The target is a sulfur relay protein of the TusE/DsrC/DsvC family from Pseudomonadota, possibly a single domain of it, and the binder is a nanobody of 114 residues. The structures and the verdicts on each variant all come from computation; nobody has measured binding here, so "helpful" and "harmful" describe predictions. Residues are numbered sequentially along each chain as shown, not by an antibody scheme.

Target sequence: MARRDRIPPDSGGARTMRQDDIREVLHEAEDPEDRGLLARLNEVEECDSDEMCRRAAEDGLELTDEHLEVLCFLRKHYVRHGPARSATELTRLLSRQFAERGGRRYLYNLFPRGPILQASWIAGVPLPEGTVDLSFGSVH

Starting nanobody: QVQLVETGGGLVQPGGSLRLSCTASGFTFSYEFMTWYRQAPGKQRELVAVIVTDDGITNYTDSVRGRFTISRDNTKNMVYLQMNSLKPEDTAVYYCNVLFNGSWGQGTQVTVSS

This is the structural model for those sequences.
């Protein structure tokens, strides 16, 4: 099976392969129907655009198209891939995705309370586990 | 503003098939997740199927898995739902949508009845 998708059809998890093949391998190797995808989509859809606006308003934010672009990316990434493994990983992901806009500086301008904490809350996606570690004494 | 038009519904006997179509236009954001929902009379709208348009990854609620197939034509911004082995409990108005858009089309009625 050596095509331009020479990655084994339906493989995933491997990070040492060629960059352009990694995404295809990850999705196709694990399970053609990710069991959690629908559950995560339902979870995100419970936070509709009216709810996102209400959450933003609690922090004094008025959502612009630029905010919505970041929020949409977070929602899509969560639905597709599940929760990020750490706040550091999610920060790196966002900074890379929005590098042309200014990366981390751009993200903090949009979400002053922190692009991980504030944007995840507004977008209705769960925070990475390490994000709330300091707020509670019992840790798994 | 997103505009969604669903077509292809109709009356069909149990065991029959229908193919629904959805045209999406006017997007402010990416169309990377396209979905089908359905709403039976007096029930909440429920998610039926999703397609991730970049990768072609699909998923389905358990009650339709193996019977329904979602697909997309990326060149036309269209999404389809092929419904086979239809059952009376599939009777509903079917809607397509995109991930975080709050706008809905009028839907297309599917009625499965003897």
């Amino acid at each position: 099976m050596a095509r331009r998708d020479r990655i084994p059809p339906d493989s995933g998890g491997a990070r040492t392969m060629r960059q352009d093949d990694i995404r295809e391998v990850l999705h196709e190797a694990e399970d053609p129907e990710d069991r959690g995808l629908l559950a995560r989509l339902n979870e995100v859809e419970e936070c509709d655009s009216d709810e996102m606006c209400r959450r933003a308003a609690e922090d004094g934010l008025e959502l612009t198209d630029e905010h919505l672009e970041v929020l949409c990316f977070l929602r899509k990434h969560y639905v597709r891939h599940g929760p990020a493994r750490s706040a550091t990983e999610l920060t790196r992901l966002l900074s890379r995705q929005f590098a042309e806009r200014g990366g981390r500086r751009y993200l903090y301008n949009l979400f002053p309370r922190g692009p991980i904490l504030q944007a995840s809350w507004i977008a209705g996606v769960p925070l990475p586990e390490g994000t709330v570690d300091l707020s509670f004494g019992s840790v798994h | 503003q997103v505009q969604l038009v669903e077509t292809g519904g109709g009356l069909v006997q149990p065991g029959g098939s229908l193919r629904l179509s959805c045209t999406a236009s006017g997007f402010t954001f990416s169309y990377e997740f396209m979905t089908w929902y359905r709403q039976a009379p007096g029930k909440q709208r429920e998610l039926v199927a999703v397609i991730v348009t970049d990768d072609g990854i699909t998923n389905y609620t358990d009650s339709v898995r193996g019977r329904f197939t979602i697909s997309r034509d990326n060149t036309k911004n269209m999404v389809y739902l092929q419904m086979n082995s239809l059952k009376p409990e599939d009777t509903a108005v079917y809607y397509c949508n995109v991930l975080f858009n709050g706008s809905w089309g009028q839907g297309t009625q599917v009625t499965v009845s003897s």

In the starting model, the nanobody sits across two helical stretches of the target and a neighboring loop. One helical stretch offers a greasy strip, L37, L38 and L41, and ends near E45. The other runs from C72 to R80 and is rich in positive charge, with R75, K76 and R80. The loop, P32 to R35, supplies exposed backbone and the acidic residues E33 and D34. From CDR1, binder F29 touches target L68, E32 lies against K76, and F33 covers K76 and V79. Binder L47, a framework residue, rests on L38 and L41, and V50 in CDR2 also meets L41. Further along CDR2, D55 forms a salt bridge with R80, while the side chain of N59 hydrogen-bonds to the backbone of D34 and touches L38. In CDR3, L99 contacts E45 and R75, and F100 reaches M52 and C72. This design is the first template.

The first variant carries N59→F, in CDR2. It is predicted to be harmful, so the template stays. In the template, N59 joins a polar contact with the D34 backbone to a light touch on L38. The model doesn't place F59 with any confidence, so its new contacts can't be read. A plausible reason is that phenylalanine has no polar side-chain group to replace the hydrogen bond, and is much bulkier besides.

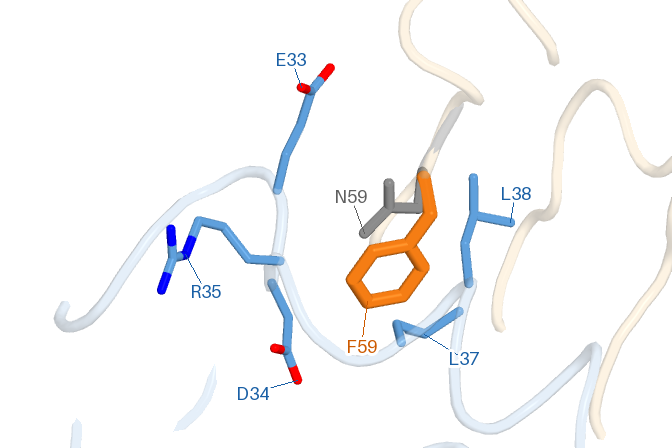
N59→F, with the old side chain in gray, the new one in orange and target residues E33, D34, R35, L37 and L38 in blue, the variant laid onto the earlier design's pose. Only one of the repeated predictions is pictured each time, with dashes for its possible hydrogen bonds; only those that persist from model to model count as bonds in the text.

The next variant pairs F33→W in CDR1 with V50→G in CDR2. Together these mutations are predicted to be strongly harmful, and the template is kept. F33 covers K76 and V79 on one target helix, and V50 meets L41 on the other. The variant's pose is too uncertain to show what replaces those contacts. Glycine removes the valine side chain altogether, which probably costs greasy contact, but the pair can't tell us how much of the harm belongs to either mutation.

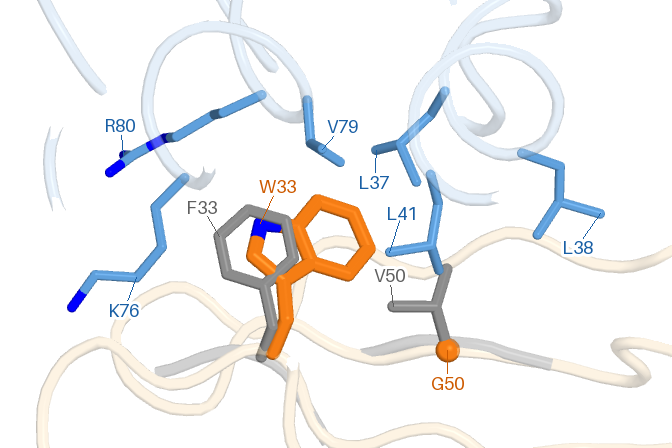
F33→W and V50→G, laid onto the earlier design's pose, with target residues L37, L38, L41, K76, V79 and R80.

Another pair follows: S30→A in CDR1 and V52→A in CDR2. This variant, too, is predicted to be harmful, and the template remains in place. S30 has no steady contact with the target, and V52 only grazes R80, so the starting contacts don't explain the loss. Nor does the variant's model, which is unreliable at the interface. The result belongs to the pair, with neither mutation singled out.

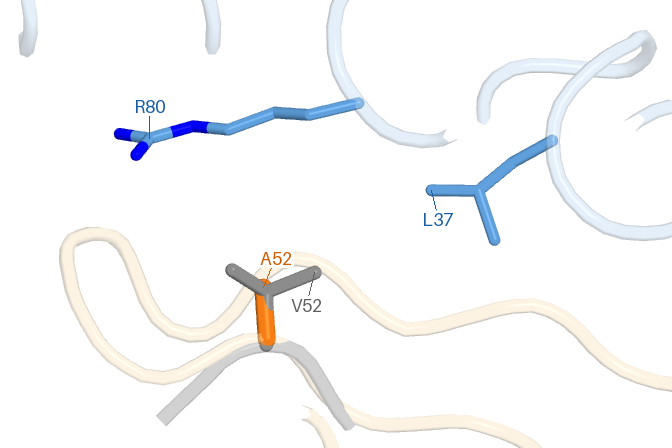
V52→A, laid onto the earlier design's pose, with target residues L37 and R80.

Now F33 is changed alone: F33→S. The mutation is predicted to be harmful, and the template doesn't change. F33 is the CDR1 aromatic lying over K76 and V79. Serine is small and polar, so it likely can't cover the same surface, though the model gives no trustworthy view of S33 in place.

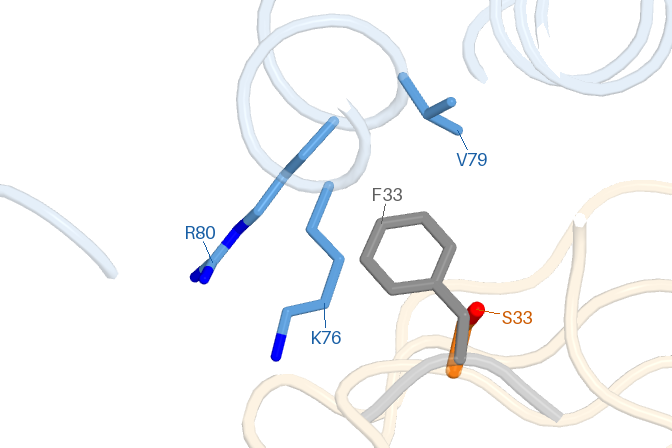
F33→S, laid onto the earlier design's pose, with target residues K76, V79 and R80.

Position 59 comes up again, this time with N59→S. Here the mutation is predicted to be very helpful, and the variant becomes the new template. The S59 side chain still hydrogen-bonds to the backbone of D34, now adds the backbone of L38, and touches both L37 and L38. The whole pose shifts as well. Binder Y31 now contacts K76, I57 meets P32, and T58 pairs backbone to backbone with P32, while F29 lets go of L68 and E32 of K76. Serine may suit this spot because it's small yet keeps a polar group, but with so much moving at once, the gain can't be assigned to any one contact.

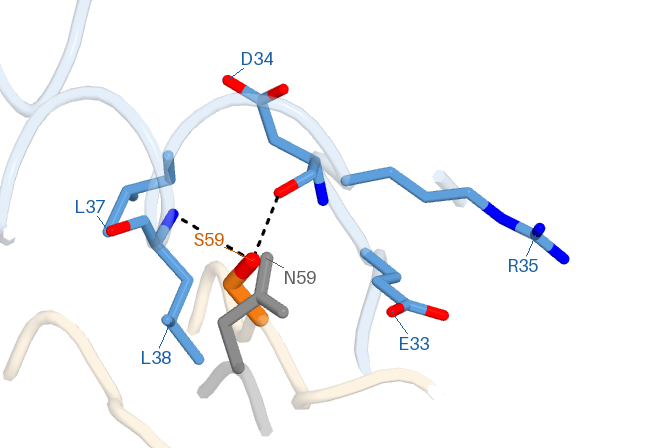
N59→S, with target residues E33, D34, R35, L37 and L38.

On this new template, T58→M alters the CDR2 residue next door. It is predicted to be harmless, neither better nor worse, and it isn't carried forward. T58 pairs through its backbone with P32 and D34, and its side chain also hydrogen-bonds to the P32 backbone. M58 keeps the backbone pairing, gives up that side-chain bond, and lies against P32 and E33 instead. The added surface contact probably offsets the lost polar one.

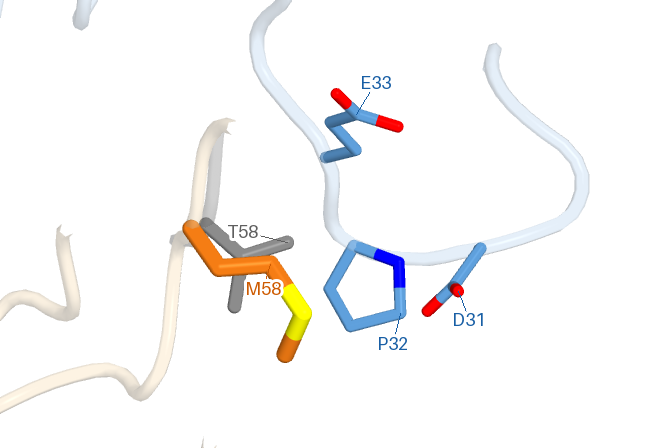
T58→M, with target residues D31, P32 and E33.

V52→T tests the middle of CDR2. Its predicted effect is neutral, so the template stands. V52 merely brushes L37 and R80, and T52 does just the same. Around it, S59 gains a hydrogen bond to the R35 backbone, while Y31 loses K76 and F100 loses C72. Valine and threonine are close in size, which fits the small effect.

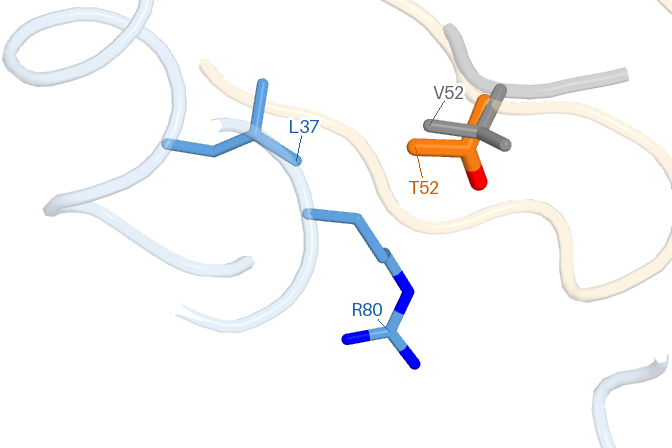
V52→T, with the old binder laid onto the new pose and target residues L37 and R80.

In CDR3, the mutation is F100→L. It is predicted to be harmful, and the template holds. F100 spreads over V44, C72, R75 and K76, bridging the two target helices. L100 keeps only R75. Binder L47 picks up N42, but Y31 loses K76, Y37 loses its hydrogen bond to E45, and I57 loses R80. The likeliest reason is that leucine, smaller and not aromatic, covers less of this surface.

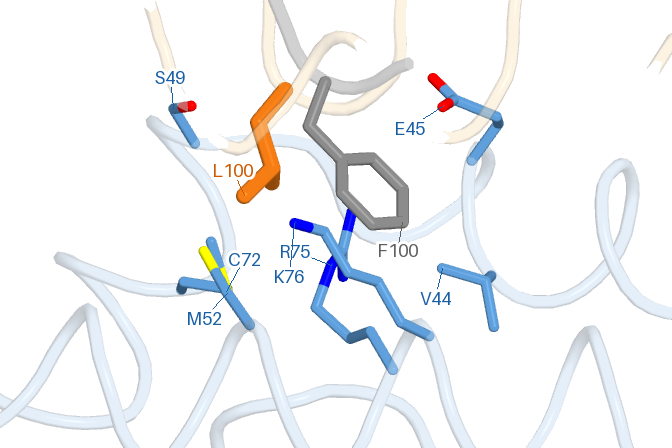
F100→L, with target residues V44, E45, S49, M52, C72, R75 and K76.

Position 58 returns with T58→W. This mutation is predicted to be harmful, and it's set aside. W58 still pairs its backbone with P32 and D34 and rests on P32 and E33, so its own contacts look sound. The damage shows beside it: S59 loses its hydrogen bond to the L38 backbone, and Y60 leaves E33. Tryptophan's bulk may crowd these neighbors.

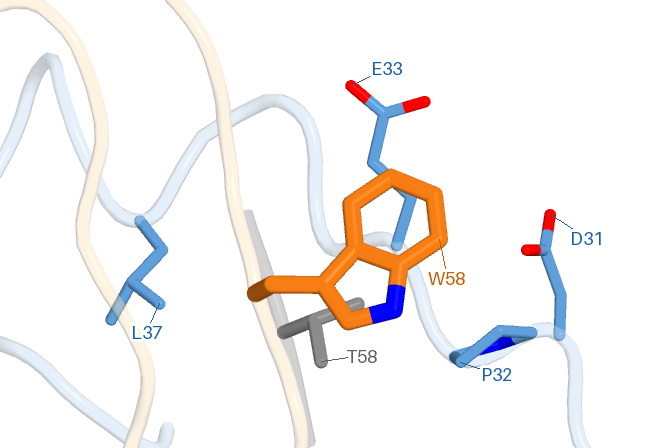
T58→W, with target residues D31, P32, E33 and L37.

The following variant combines Y31→S in CDR1 with T58→M in CDR2. The pair is predicted to be helpful and becomes the new template. Y31 contacts F73 and K76 and makes a backbone hydrogen bond to K76; S31 hardly reaches K76 at all. M58 touches E33 and keeps its backbone pairing with D34. On the same template T58→M alone is neutral, so the gain seems to need Y31→S, either by itself or in this combination. Y31→S hasn't been tried alone, and the contacts, which shrink at position 31, don't explain the improvement.

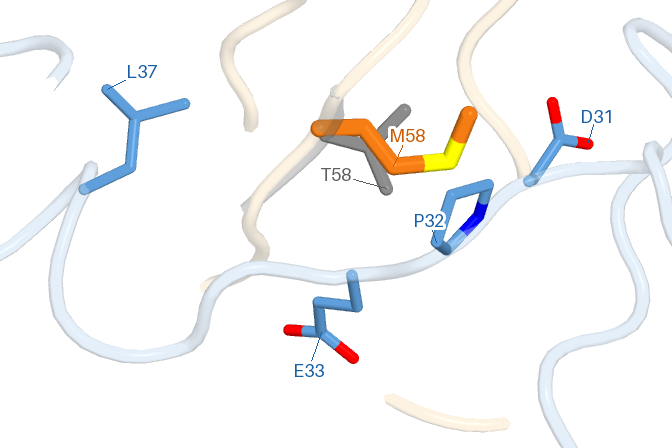
T58→M, with the old binder laid onto the new pose and target residues D31, P32, E33 and L37.

S59→T then makes a modest change at a familiar position. Even so, it is predicted to be harmful, and the template is retained. The S59 side chain hydrogen-bonds to the backbone of D34, R35 and L38. T59 still touches L37 and L38, but trades those bonds for a single one to E33. Nearby, F33 loses L37, L47 loses L41 and V50 loses L38. Threonine's extra methyl group is probably enough to disturb a close fit.

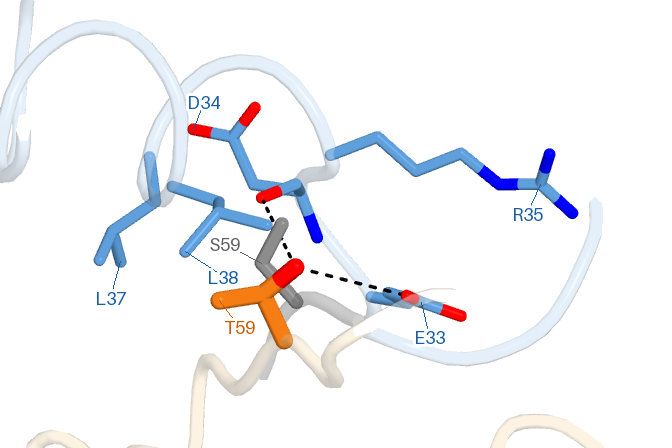
S59→T, with target residues E33, D34, R35, L37 and L38.

Back in CDR1, E32→N removes a negative charge. The mutation is predicted to be harmless, but brings no gain, so the template is unchanged. E32 forms a salt bridge with K76; N32 replaces it with a hydrogen bond to the same lysine, and F33 loses its contact with L37. A polar partner for K76 may be sufficient here, even without the charge.

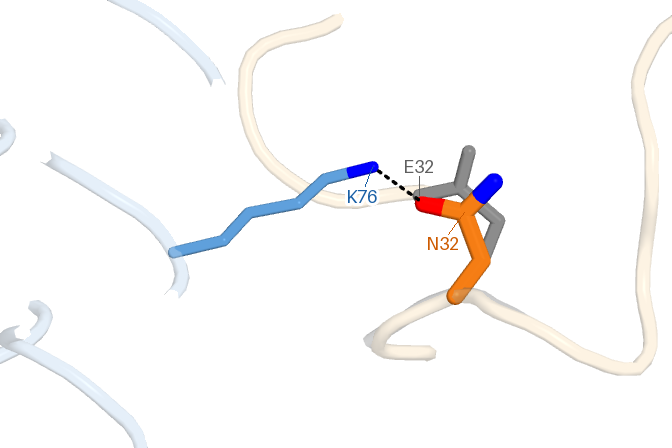
E32→N, with target residue K76.

F33→N revisits the CDR1 aromatic. It is predicted to be harmful, and the template survives. F33 now covers L37, K76, V79 and R80, whereas N33 just skims V79. There are gains elsewhere, with T35 meeting L41, Y37 meeting E45 and L99 meeting V44, though F100 gives up V44. Those gains don't appear to compensate for the broad greasy surface lost with the phenylalanine.

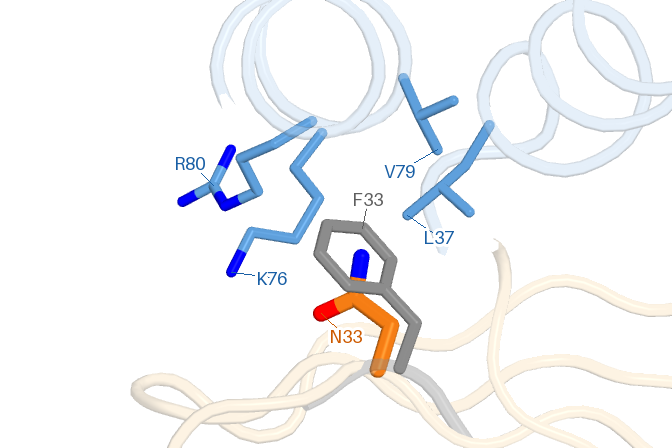
F33→N, with target residues L37, K76, V79 and R80.

G56→V adds a side chain to CDR2 where there was none. This is predicted to be harmful, and the template stays put. G56 makes no steady contact, and V56 comes only marginally near P32. Meanwhile F33 loses L37, and the neighboring D55 loses its salt bridge with R80. The added bulk may push D55 out of place.

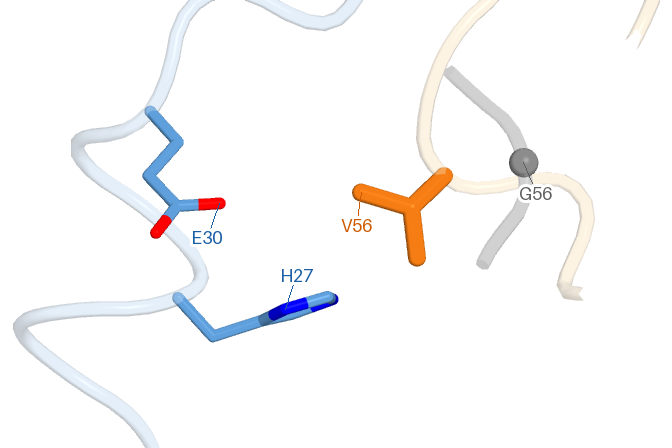
G56→V, with target residues H27 and E30.

In CDR3, L99→R brings in a positive charge. The mutation is predicted to be very harmful, and the template is kept. L99 rests on L41; R99 does too, and also forms a salt bridge with E45. Yet the pose shifts, E32 loses its salt bridge with K76, F33 loses L37, and Y60 leaves E33. The new charge pair evidently doesn't make up for this disruption, which may come from fitting a long, charged side chain here.

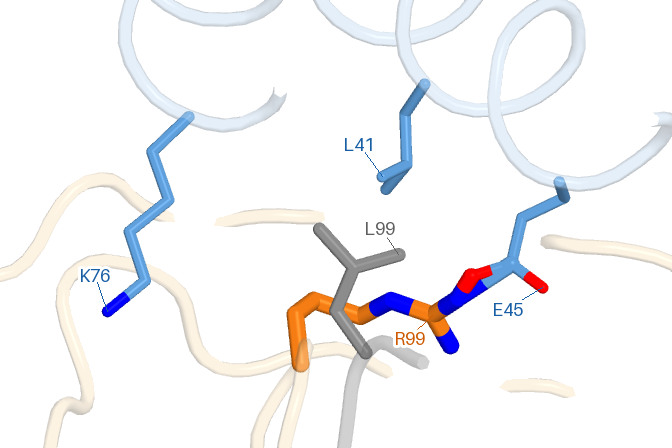
L99→R, with target residues L41, E45 and K76.

The same position is then trimmed instead, with L99→A. This one is predicted to be helpful, and it becomes the new template. A99 makes only slight contact with L41 and E45, less than leucine made. Its neighbor F100 gains a contact with E45 and a backbone hydrogen bond to it, and the S31 backbone bonds to K76, while Y37 loses its hydrogen bond to E45. A smaller side chain at 99 may let F100 settle closer.

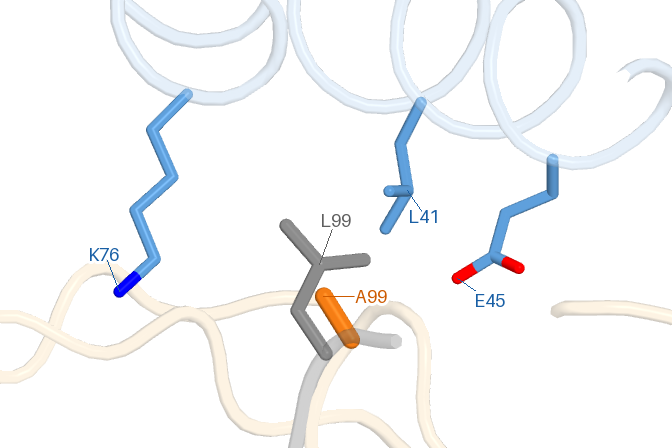
L99→A, with target residues L41, E45 and K76.

S31→T makes a small change in CDR1. It is predicted to be harmless, with no real difference from the template, which therefore stands. S31 hydrogen-bonds to K76 through its backbone, and T31 does the same. Since the side chain isn't what makes the contact, a slightly larger one changes little.

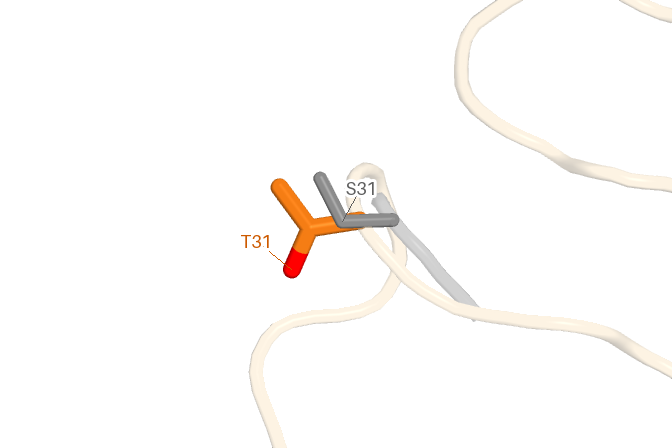
S31→T, where no target residue is close enough to be drawn.

The best design overall is therefore the L99→A variant, which carries Y31→S, T58→M, N59→S and L99→A relative to the start. Taken together, the four changes are predicted to be a large improvement, and the interface is modelled with confidence.

Final nanobody: QVQLVETGGGLVQPGGSLRLSCTASGFTFSSEFMTWYRQAPGKQRELVAVIVTDDGIMSYTDSVRGRFTISRDNTKNMVYLQMNSLKPEDTAVYYCNVAFNGSWGQGTQVTVSS

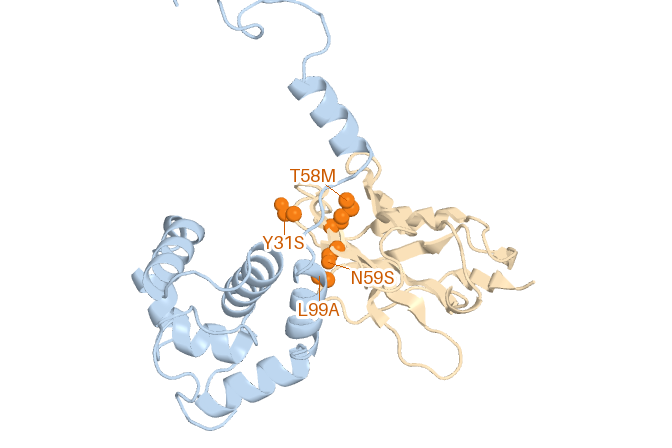
The whole final complex, with the target in pale blue, the binder in pale orange and the side chains that differ from the start as orange spheres.

What this target wants, as far as the predictions go, is a binder that covers its two helices with greasy side chains and meets its loop with small, polar ones. F33 and F100 carry much of the helix contact. At 33, serine and asparagine are both predicted to be harmful, and tryptophan fails too, though only alongside V50→G; at 100, leucine is a poor substitute for phenylalanine. L47 and V50 add greasy contact with L38 and L41.

At the loop, position 59 favors serine: phenylalanine, asparagine and threonine all fare worse. Position 58 accepts threonine or methionine, but not tryptophan. Charge matters around the edge, where D55 pairs with R80 and R65 with E33, while position 32 seems to need only a polar partner for K76.

Position 99 favors a small side chain, with alanine ahead of leucine and arginine well behind. Position 31 tolerates serine or threonine, and the move away from tyrosine looks favorable, though it was tested only together with T58→M. The predictions also advise against adding bulk at G56, and against counting contacts alone: L99→R gains a salt bridge and loses badly, while L99→A gives up contact of its own and comes out ahead.